Fitting a nanobody to a Streptomyces DUF6233 protein

A surface made mostly of loops poses an awkward chemical problem. Its exposed backbone and charged side chains are already well served by water, so a binder must repay the cost of displacing that water with close packing and well-placed hydrogen bonds. The site considered here, on a DUF6233 domain-containing protein from Streptomyces, is of this kind, with hydrophobic residues scattered among glycines, prolines and charges of both signs.

The target sequence is: MNDSSTSRLDMLHFARRIAVQQVEQIDRWIAAEERRETGQAREAASRPPDPDWLIEMGLGGRDPVYVHIGGCHMAGKRSRGVDRDQALRAVTEGIDACPHCRPDTELRVLD

The starting nanobody is: EVQLQESGGGLVQAGGSLRLSCAASGRTSAISEMGWFRQAPGKEREFVAEIIFRRGRTYYADSVKGRFTISRDNAKNTVYLQMNSLKPEDTAVYYCAAVLIDEPGIIYWGQGTQVTVSS

Backbone model:
């Protein structure tokens, strides 16, 4: 004969209710974390994009001396962002490829 | 770090020639390019010439093309500026400059050498 105030089935329903409350709390934490990650991604996306390619100008500021992959930390402050066609043309015209970031390999100029 | 010392400046008549030297010391194996700038009184410093060490490529300001030649002595870590057909407007303090491949954005300067071209 089951105790009318506390049956095994009632206890299982209570345990389920507690588990659901825990899932709901974890879901709230997940949603909050997703909002933080989305905000961070939107903030990063609103920054000007790094150029894919750089041309480093010489001391006179008018003559290209190196080609770099965008973001190369060896690129000097006199570097300017360029598109792929400009970087490719510079390498094929004999402007040196940076030995550290190897844009000639990435452009597939020779092989 | 790198230290640069210019020499070879002086007084010369128009149409004459001078050769400037710039000796580098310190971390000279890291130098990727060297060049020359000049500054006349009351004017901004202007580019004259440079040499890129990897392949020896040279570049010149339009005002000196055909008259000035930059060259390098690899064994001595020294660059030269041969200045021919000098004009009074070439009168300036000439500065040597160097850039190291592993210090982007930093230009090392010499103390300068005076070149005076009289008419």
């Amino acid at each position: 004969m089951n105790d009318s105030s506390t049956s095994r089935l009632d206890m299982l329903h209570f345990a389920r209710r507690i588990a659901v409350q825990q899932v709901e709390q974890i879901d709230r934490w997940i949603a909050a974390e997703e909002r933080r990650e989305t905000g961070q991604a939107r903030e990063a996306a609103s920054r000007p994009p790094d150029p894919d390619w750089l041309i480093e100008m010489g001391l006179g500021g008018r003559d290209p001396v190196y080609v770099h992959i965008g973001g190369c930390h060896m690129a000097g402050k006199r570097s300017r962002g360029v598109d792929r066609d400009q970087a490719l043309r510079a390498v094929t015209e004999g402007i040196d490829a940076c030995p550290h970031c190897r844009p000639d390999t990435e452009l597939r100029v020779l092989d | 770090e790198v230290q640069l010392q210019e020499s070879g400046g002086g007084l010369v008549q128009a149409g004459g020639s001078l050769r400037l030297s710039c000796a580098a010391s310190g971390r000279t194996s890291a130098i990727s390019e060297m060049g020359w700038f000049r500054q006349a009184p009351g004017k901004e410093r202007e580019f004259v010439a440079e040499i890129i060490f990897r392949r020896g490529r040279t570049y010149y300001a339009d005002s000196v093309k055909g008259r000035f030649t930059i060259s390098r002595d690899n064994a001595k870590n020294t660059v030269y500026l041969q200045m021919n057909s000098l004009k009074p407007e070439d009168t300036a303090v000439y500065y040597c400059a160097a850039v190291l491949i592993d210090e982007p954005g930093i230009i090392y300067w010499g103390q300068g050498t005076q070149v005076t071209v009289s008419s």

Every structure and binding outcome described here is computed rather than measured. Residues are numbered sequentially along each chain, not by an antibody scheme. Each step alters the running best, initially the starting nanobody, which has no reliable placement on the target.

The first swap, S32N in CDR1, leaves predicted binding about the same. Neither the serine nor the somewhat larger asparagine gives a dependable complex, so there are no contacts to compare, and Ser32 stays.

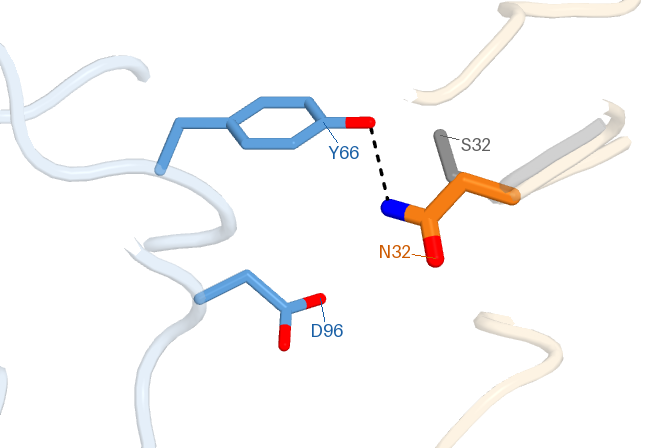
S32N is shown with the old side chain in gray, the new one in orange and target residues Tyr66 and Asp96 in blue. Dashes in these pictures mark polar contacts in a single prediction; the text follows the consensus of the predictions, so the two can differ.

In CDR3, I101R makes no appreciable difference to predicted binding. Exchanging a branched hydrocarbon for a long, positive side chain leaves the nanobody's position unresolved, and the swap is dropped.

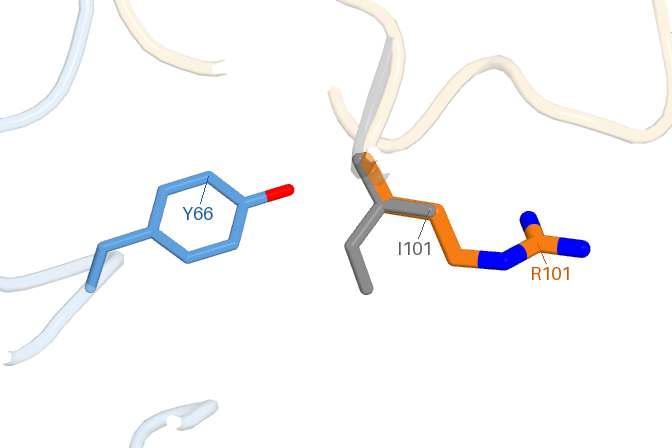
I101R is shown with target Tyr66.

Y59M, in CDR2, is predicted to leave binding much as it is. Flexible methionine replaces an aromatic ring, but without a trustworthy pose the role of either is unknown. The starting design remains the running best.

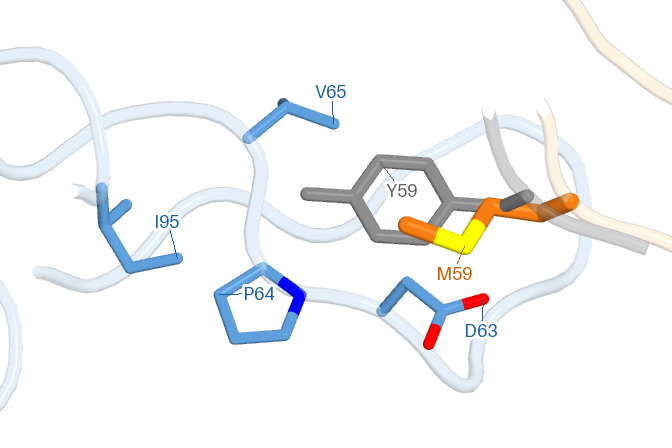
Y59M is shown with target Asp63, Pro64, Val65 and Ile95.

R54L, also in CDR2, is predicted to boost binding. The nanobody now takes a defined position, with its Leu54 resting against target Asp96 and Pro99. Arginine might seem the natural partner for an aspartate, but the proline ring offers a nonpolar surface that a compact, uncharged side chain may fit better. This design becomes the running best.

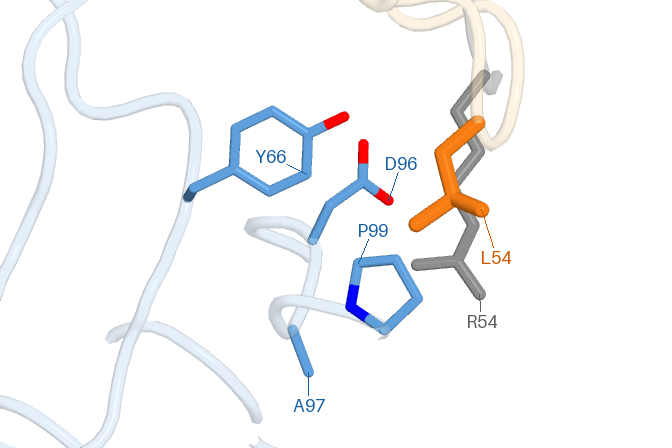
R54L is shown with target Tyr66, Asp96, Ala97 and Pro99.

With Y59N, predicted binding holds steady. The binder's Tyr59 lies against target Asp63 and Val65 and hydrogen bonds to the backbone of Pro64, whereas asparagine keeps only the Asp63 contact. Elsewhere, binder Glu50 loses its packing against target Leu59 and approaches the like-charged Asp63, while binder Val99 and Asp102 gain contacts with target Leu59 and Ala32, respectively. These gains may offset the losses. Tyr59 is retained.

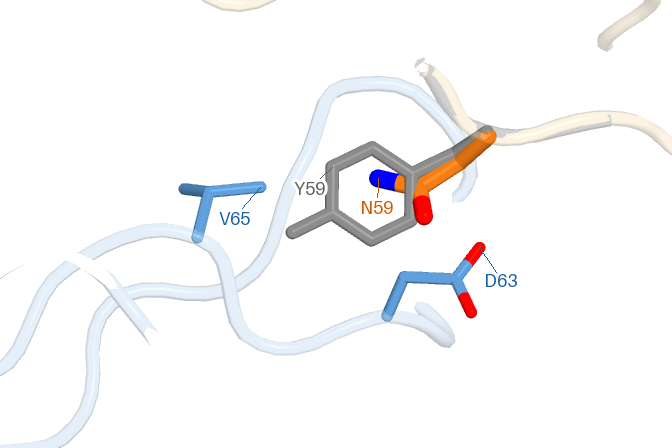
Y59N is shown with target Asp63 and Val65.

At the base of CDR3, A97W is predicted to diminish binding greatly. The binder's Ala97 only grazes target Leu59, and with tryptophan there is no longer a credible complex. A light contact need not mean spare room, and the large indole probably cannot fit where a methyl group does. Alanine stays.

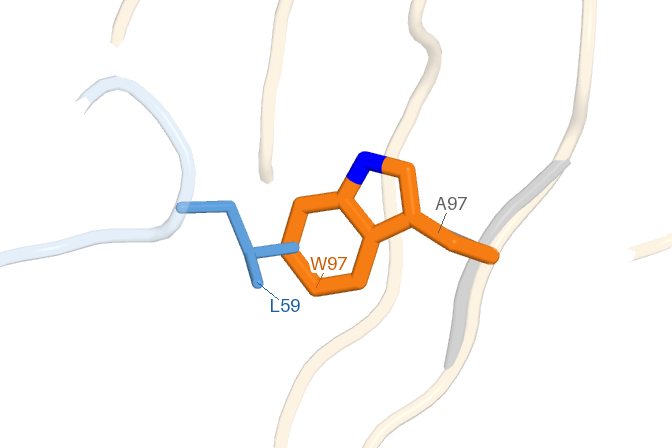
A97W is shown with target Leu59.

The CDR2 swap R57Y diminishes predicted binding. The binder's Arg57 touches target Gly94 and hydrogen bonds to its backbone, while the tyrosine variant cannot be placed reliably. A stiff ring may be a poor substitute for arginine's flexible reach toward this loop, and the swap is discarded.

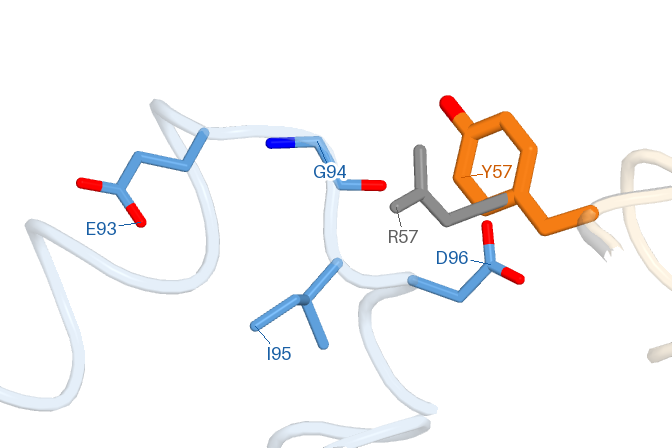
R57Y is shown with target Glu93, Gly94, Ile95 and Asp96.

E50H, at the start of CDR2, is expected to diminish binding sharply. The binder's Glu50 fits against target Gly58 and Leu59 and hydrogen bonds to the Leu59 backbone. With histidine, the pose becomes uncertain. A carboxylate is a good acceptor for a backbone amide, and an imidazole ring probably cannot reproduce its geometry here. Glu50 is kept.

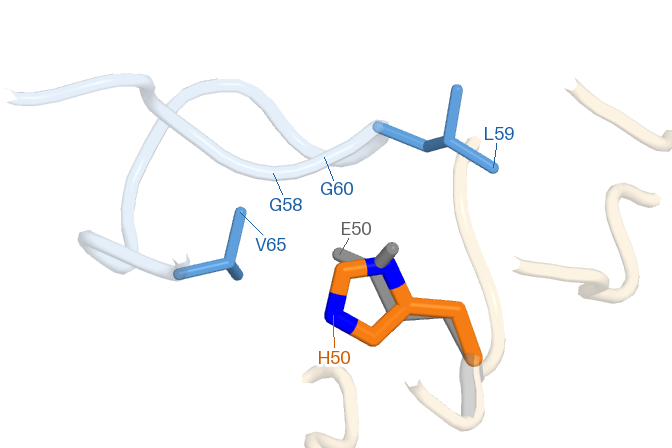
E50H is shown with target Gly58, Leu59, Gly60 and Val65.

Y59R brings a large fall in predicted binding. The binder's tyrosine meets target Asp63, Pro64 and Val65, but arginine yields no settled arrangement, despite the nearby negative charge. Since asparagine is tolerated, loss of the ring alone is an unlikely cause, and arginine's length or charge is more plausible. The running best is unchanged.

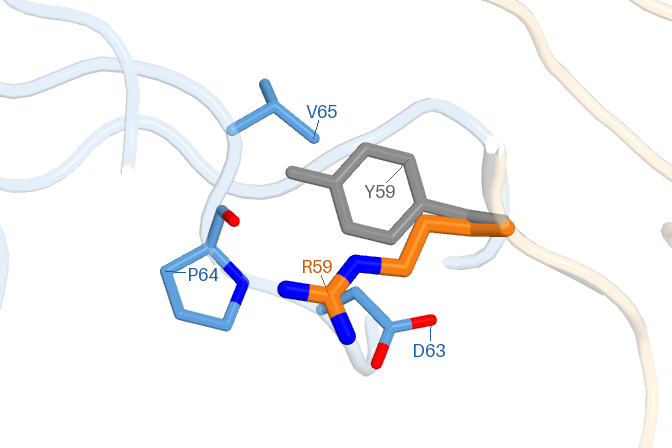
Y59R is shown with target Asp63, Pro64 and Val65.

G105D, in CDR3, is predicted to boost binding greatly. The binder's Gly105 has no consistent contact, whereas aspartate sits against target Gly76 and Lys77 and hydrogen bonds to the Lys77 backbone. An acid plausibly suits this basic loop, although no salt bridge is modelled, and replacing glycine may also restrain CDR3. Asp105 joins Leu54 in the running best.

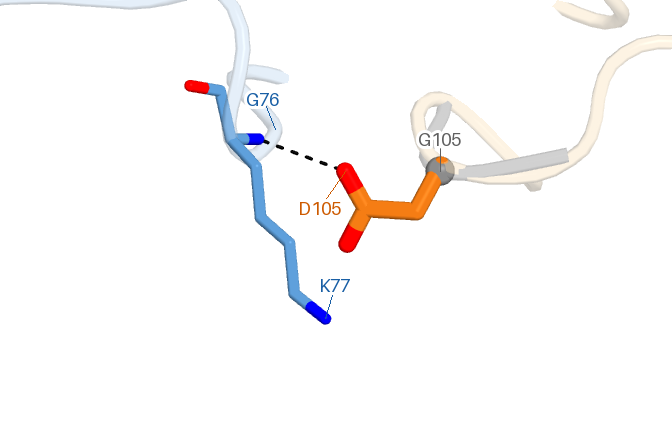
G105D is shown with target Gly76 and Lys77.

Back in CDR2, L54K is predicted to diminish binding. Lysine keeps leucine's contact with target Asp96 and adds a hydrogen bond to the backbone of target Ala97, while binder Glu33 and Val99 gain contacts with target Leu59. However, binder Arg57 loses its hydrogen bond to target Gly94. Both lysine and arginine fare worse than leucine at position 54, suggesting that a long, positive side chain costs more here than it returns. Leucine stays.

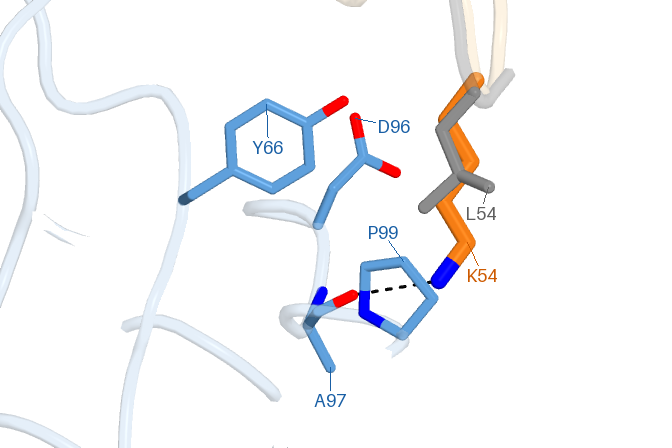
L54K is shown with target Tyr66, Asp96, Ala97 and Pro99.

The next step combines E33T and M34V in CDR1, I52V in CDR2 and I101F in CDR3, and together they are predicted to boost binding. The binder's Glu33 forms a salt bridge with target Arg78 but also lies near the like-charged target Glu56. Threonine gives up both and merely brushes target Leu59, Val65 and Tyr66. Binder residue 34 makes no steady contact in either form, and Val52 preserves isoleucine's packing against target Val65 and Tyr66.

Where binder Ile101 just reaches target Met74 and Pro99, phenylalanine packs against both and against Cys98, a sulfur-rich, nonpolar patch well suited to an aromatic ring. Binder Arg57, Tyr59 and Val99 gain packing against target Ile95, Pro64 and Leu59, respectively, while binder Phe47 leaves Leu59. Fuller packing and reduced repulsion may both help, but no single swap can be credited. All four enter the running best.

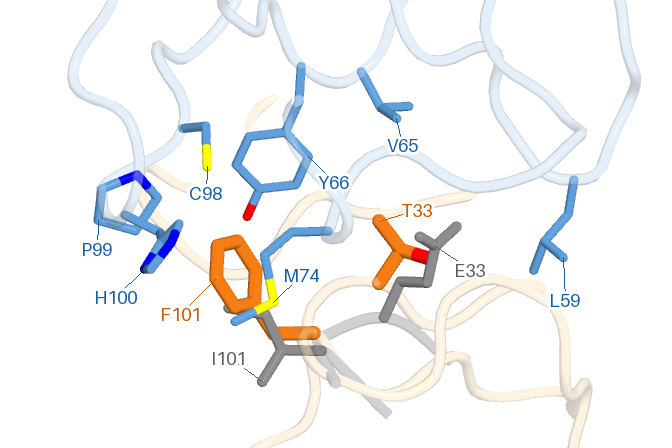
I101F and E33T are shown with target Leu59, Val65, Tyr66, Met74, Cys98 and Pro99.

I106V, in CDR3, has little effect on predicted binding. Neither side chain makes lasting contact with the target, so the loss of one carbon presumably goes unnoticed at the interface. Ile106 remains.

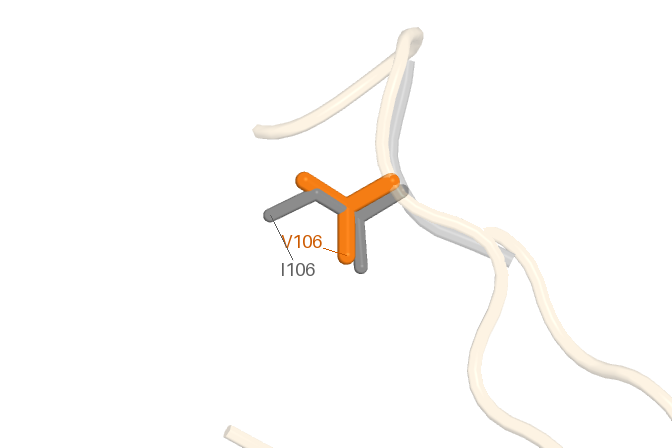
I106V is shown with no target residue near enough to draw.

R57Y, applied to the present running best, is predicted to diminish binding. Arginine's contact with target Ile95 gives way to a tyrosine contact with target Asp96. Binder Tyr59 loses both its packing and its hydrogen bond at target Pro64, and binder Phe101 loses target Pro99. Binder Thr33 and Phe47 gain packing against target Leu59, apparently too little to compensate. One swap can thus disturb several parts of an interface, and Arg57 is kept.

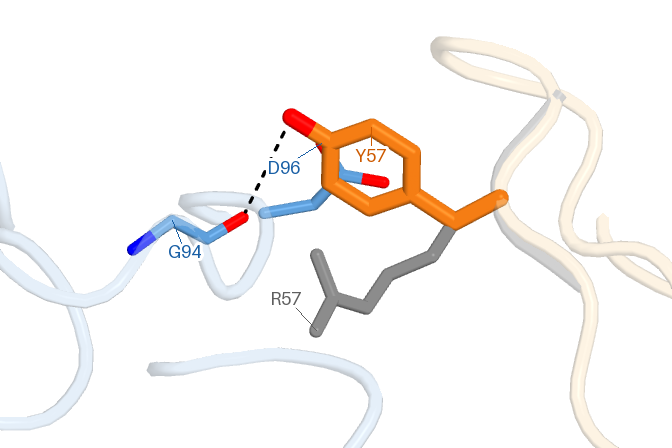
R57Y is shown with target Gly94 and Asp96.

Predicted binding is essentially unchanged by T33S in CDR1. Of threonine's faint contacts with target Leu59, Val65 and Tyr66, serine retains only the first. Binder Phe47 and Leu54 gain packing while Arg57, Tyr59 and Phe101 each lose some, which seems an even exchange. The running best keeps Thr33.

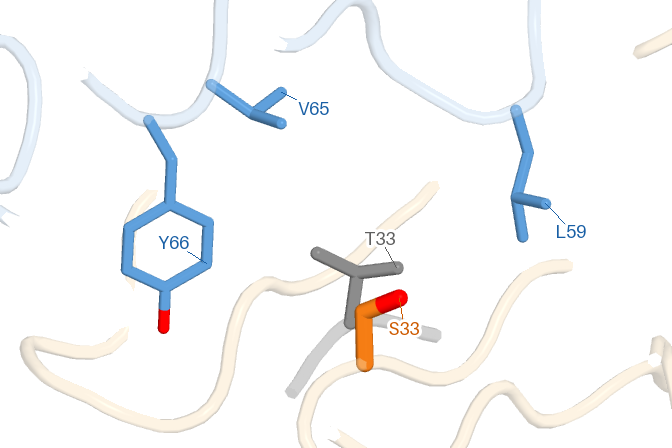
T33S is shown with target Leu59, Val65 and Tyr66.

Made together, G35F, E50H, V52I and D105Q are predicted to diminish binding severely. Beforehand, binder Gly35 in CDR1 skims target Leu59, binder Val52 rests against target Val65 and Tyr66, and binder Glu50 and Asp105 hydrogen bond to the target backbone. Afterward, no convincing pose remains. E50H is a likely contributor, given its earlier effect alone, whereas Ile52 is compatible with earlier poses. Added bulk at 35 and lost charge at 105 cannot be judged separately. None of the four is kept.

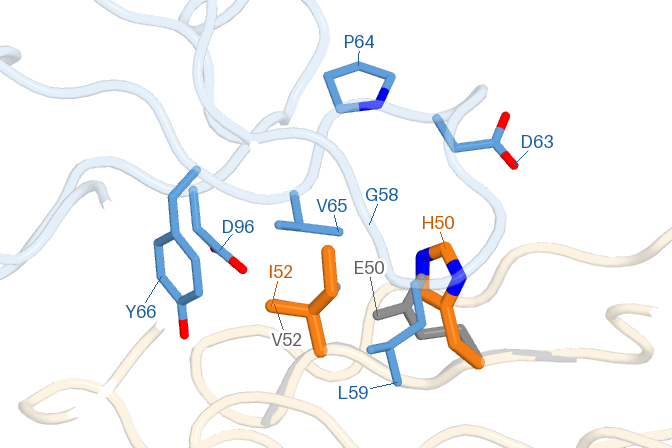
E50H and V52I are shown with target Gly58, Leu59, Val65 and Tyr66.

The combination of R55T and Y59S in CDR2 with F101W and I107M in CDR3 greatly diminishes predicted binding. Binder Thr55 touches and hydrogen bonds to target Asp96, but lacks arginine's salt bridge to it and its bond to the target's Gly94 backbone. Binder Ser59 keeps target Asp63 but loses Pro64. Binder Trp101 holds target Met74 while trading Cys98 and Pro99 for His100, and binder Met107 only grazes target Leu59, where isoleucine packs.

Among the wider changes, binder Glu50 stops packing against target Leu59 and nears Asp63, and binder Pro104 loses its backbone hydrogen bond to target Arg78. New contacts from binder Thr33 and Phe47 to target Leu59 apparently cannot repay these losses. The blame cannot be assigned to one swap, and the set is discarded.

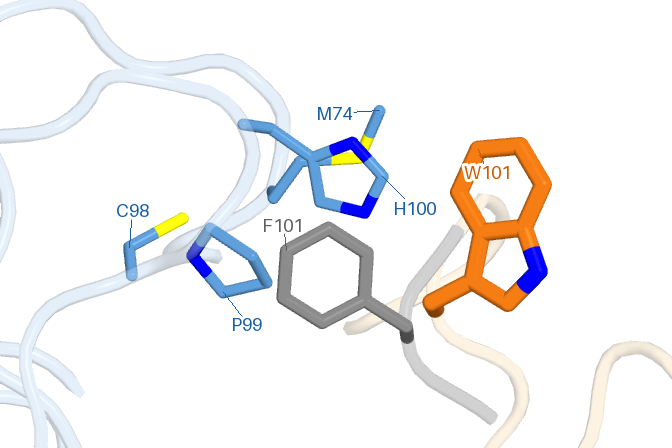
F101W is shown with target Met74, Cys98, Pro99 and His100.

The best design overall carries E33T, M34V, I52V, R54L, I101F and G105D. It has a confidently modelled interface and is predicted to bind far better than the starting nanobody.

Its sequence is: EVQLQESGGGLVQAGGSLRLSCAASGRTSAISTVGWFRQAPGKEREFVAEIVFLRGRTYYADSVKGRFTISRDNAKNTVYLQMNSLKPEDTAVYYCAAVLFDEPDIIYWGQGTQVTVSS

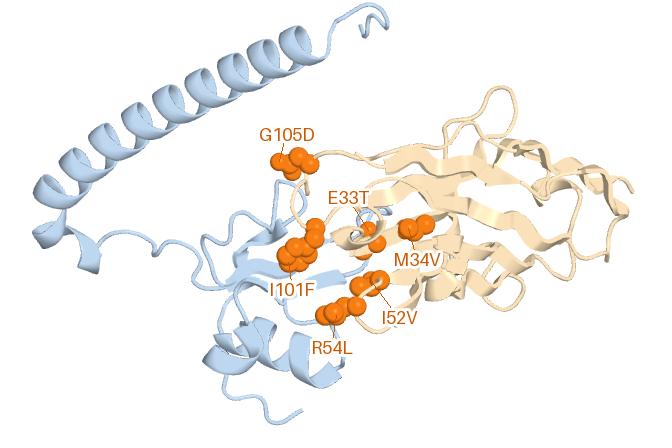
The final complex is shown with the target in pale blue, the binder in pale orange and the side chains that differ from the start as orange spheres.

For this target, the predictions favor nonpolar packing combined with hydrogen bonds to loop backbone. Binder Phe37, Val99 and Ile107 gather around target Leu59, and binder Val52 covers target Val65 and Tyr66. Position 54 favors leucine against target Tyr66 and Asp96. Phenylalanine at 101 fits target Met74, Cys98 and Pro99, although its support comes only from a combined step.

Among the polar contacts, the predictions favor acids at binder positions 50 and 105, which bond to the backbone of target Leu59 and Lys77. The binder's arginines at 55 and 57 engage the target loop from Gly94 to Asp96, and its Tyr59 and Pro104 hydrogen bond to target Pro64 and Arg78. Serine at 33, asparagine at 59 and valine at 106 are tolerated without gain. The choices to avoid in the binder are histidine at 50, a positive side chain at 54, tyrosine at 57, arginine at 59 and tryptophan at 97, each of which is predicted to diminish binding.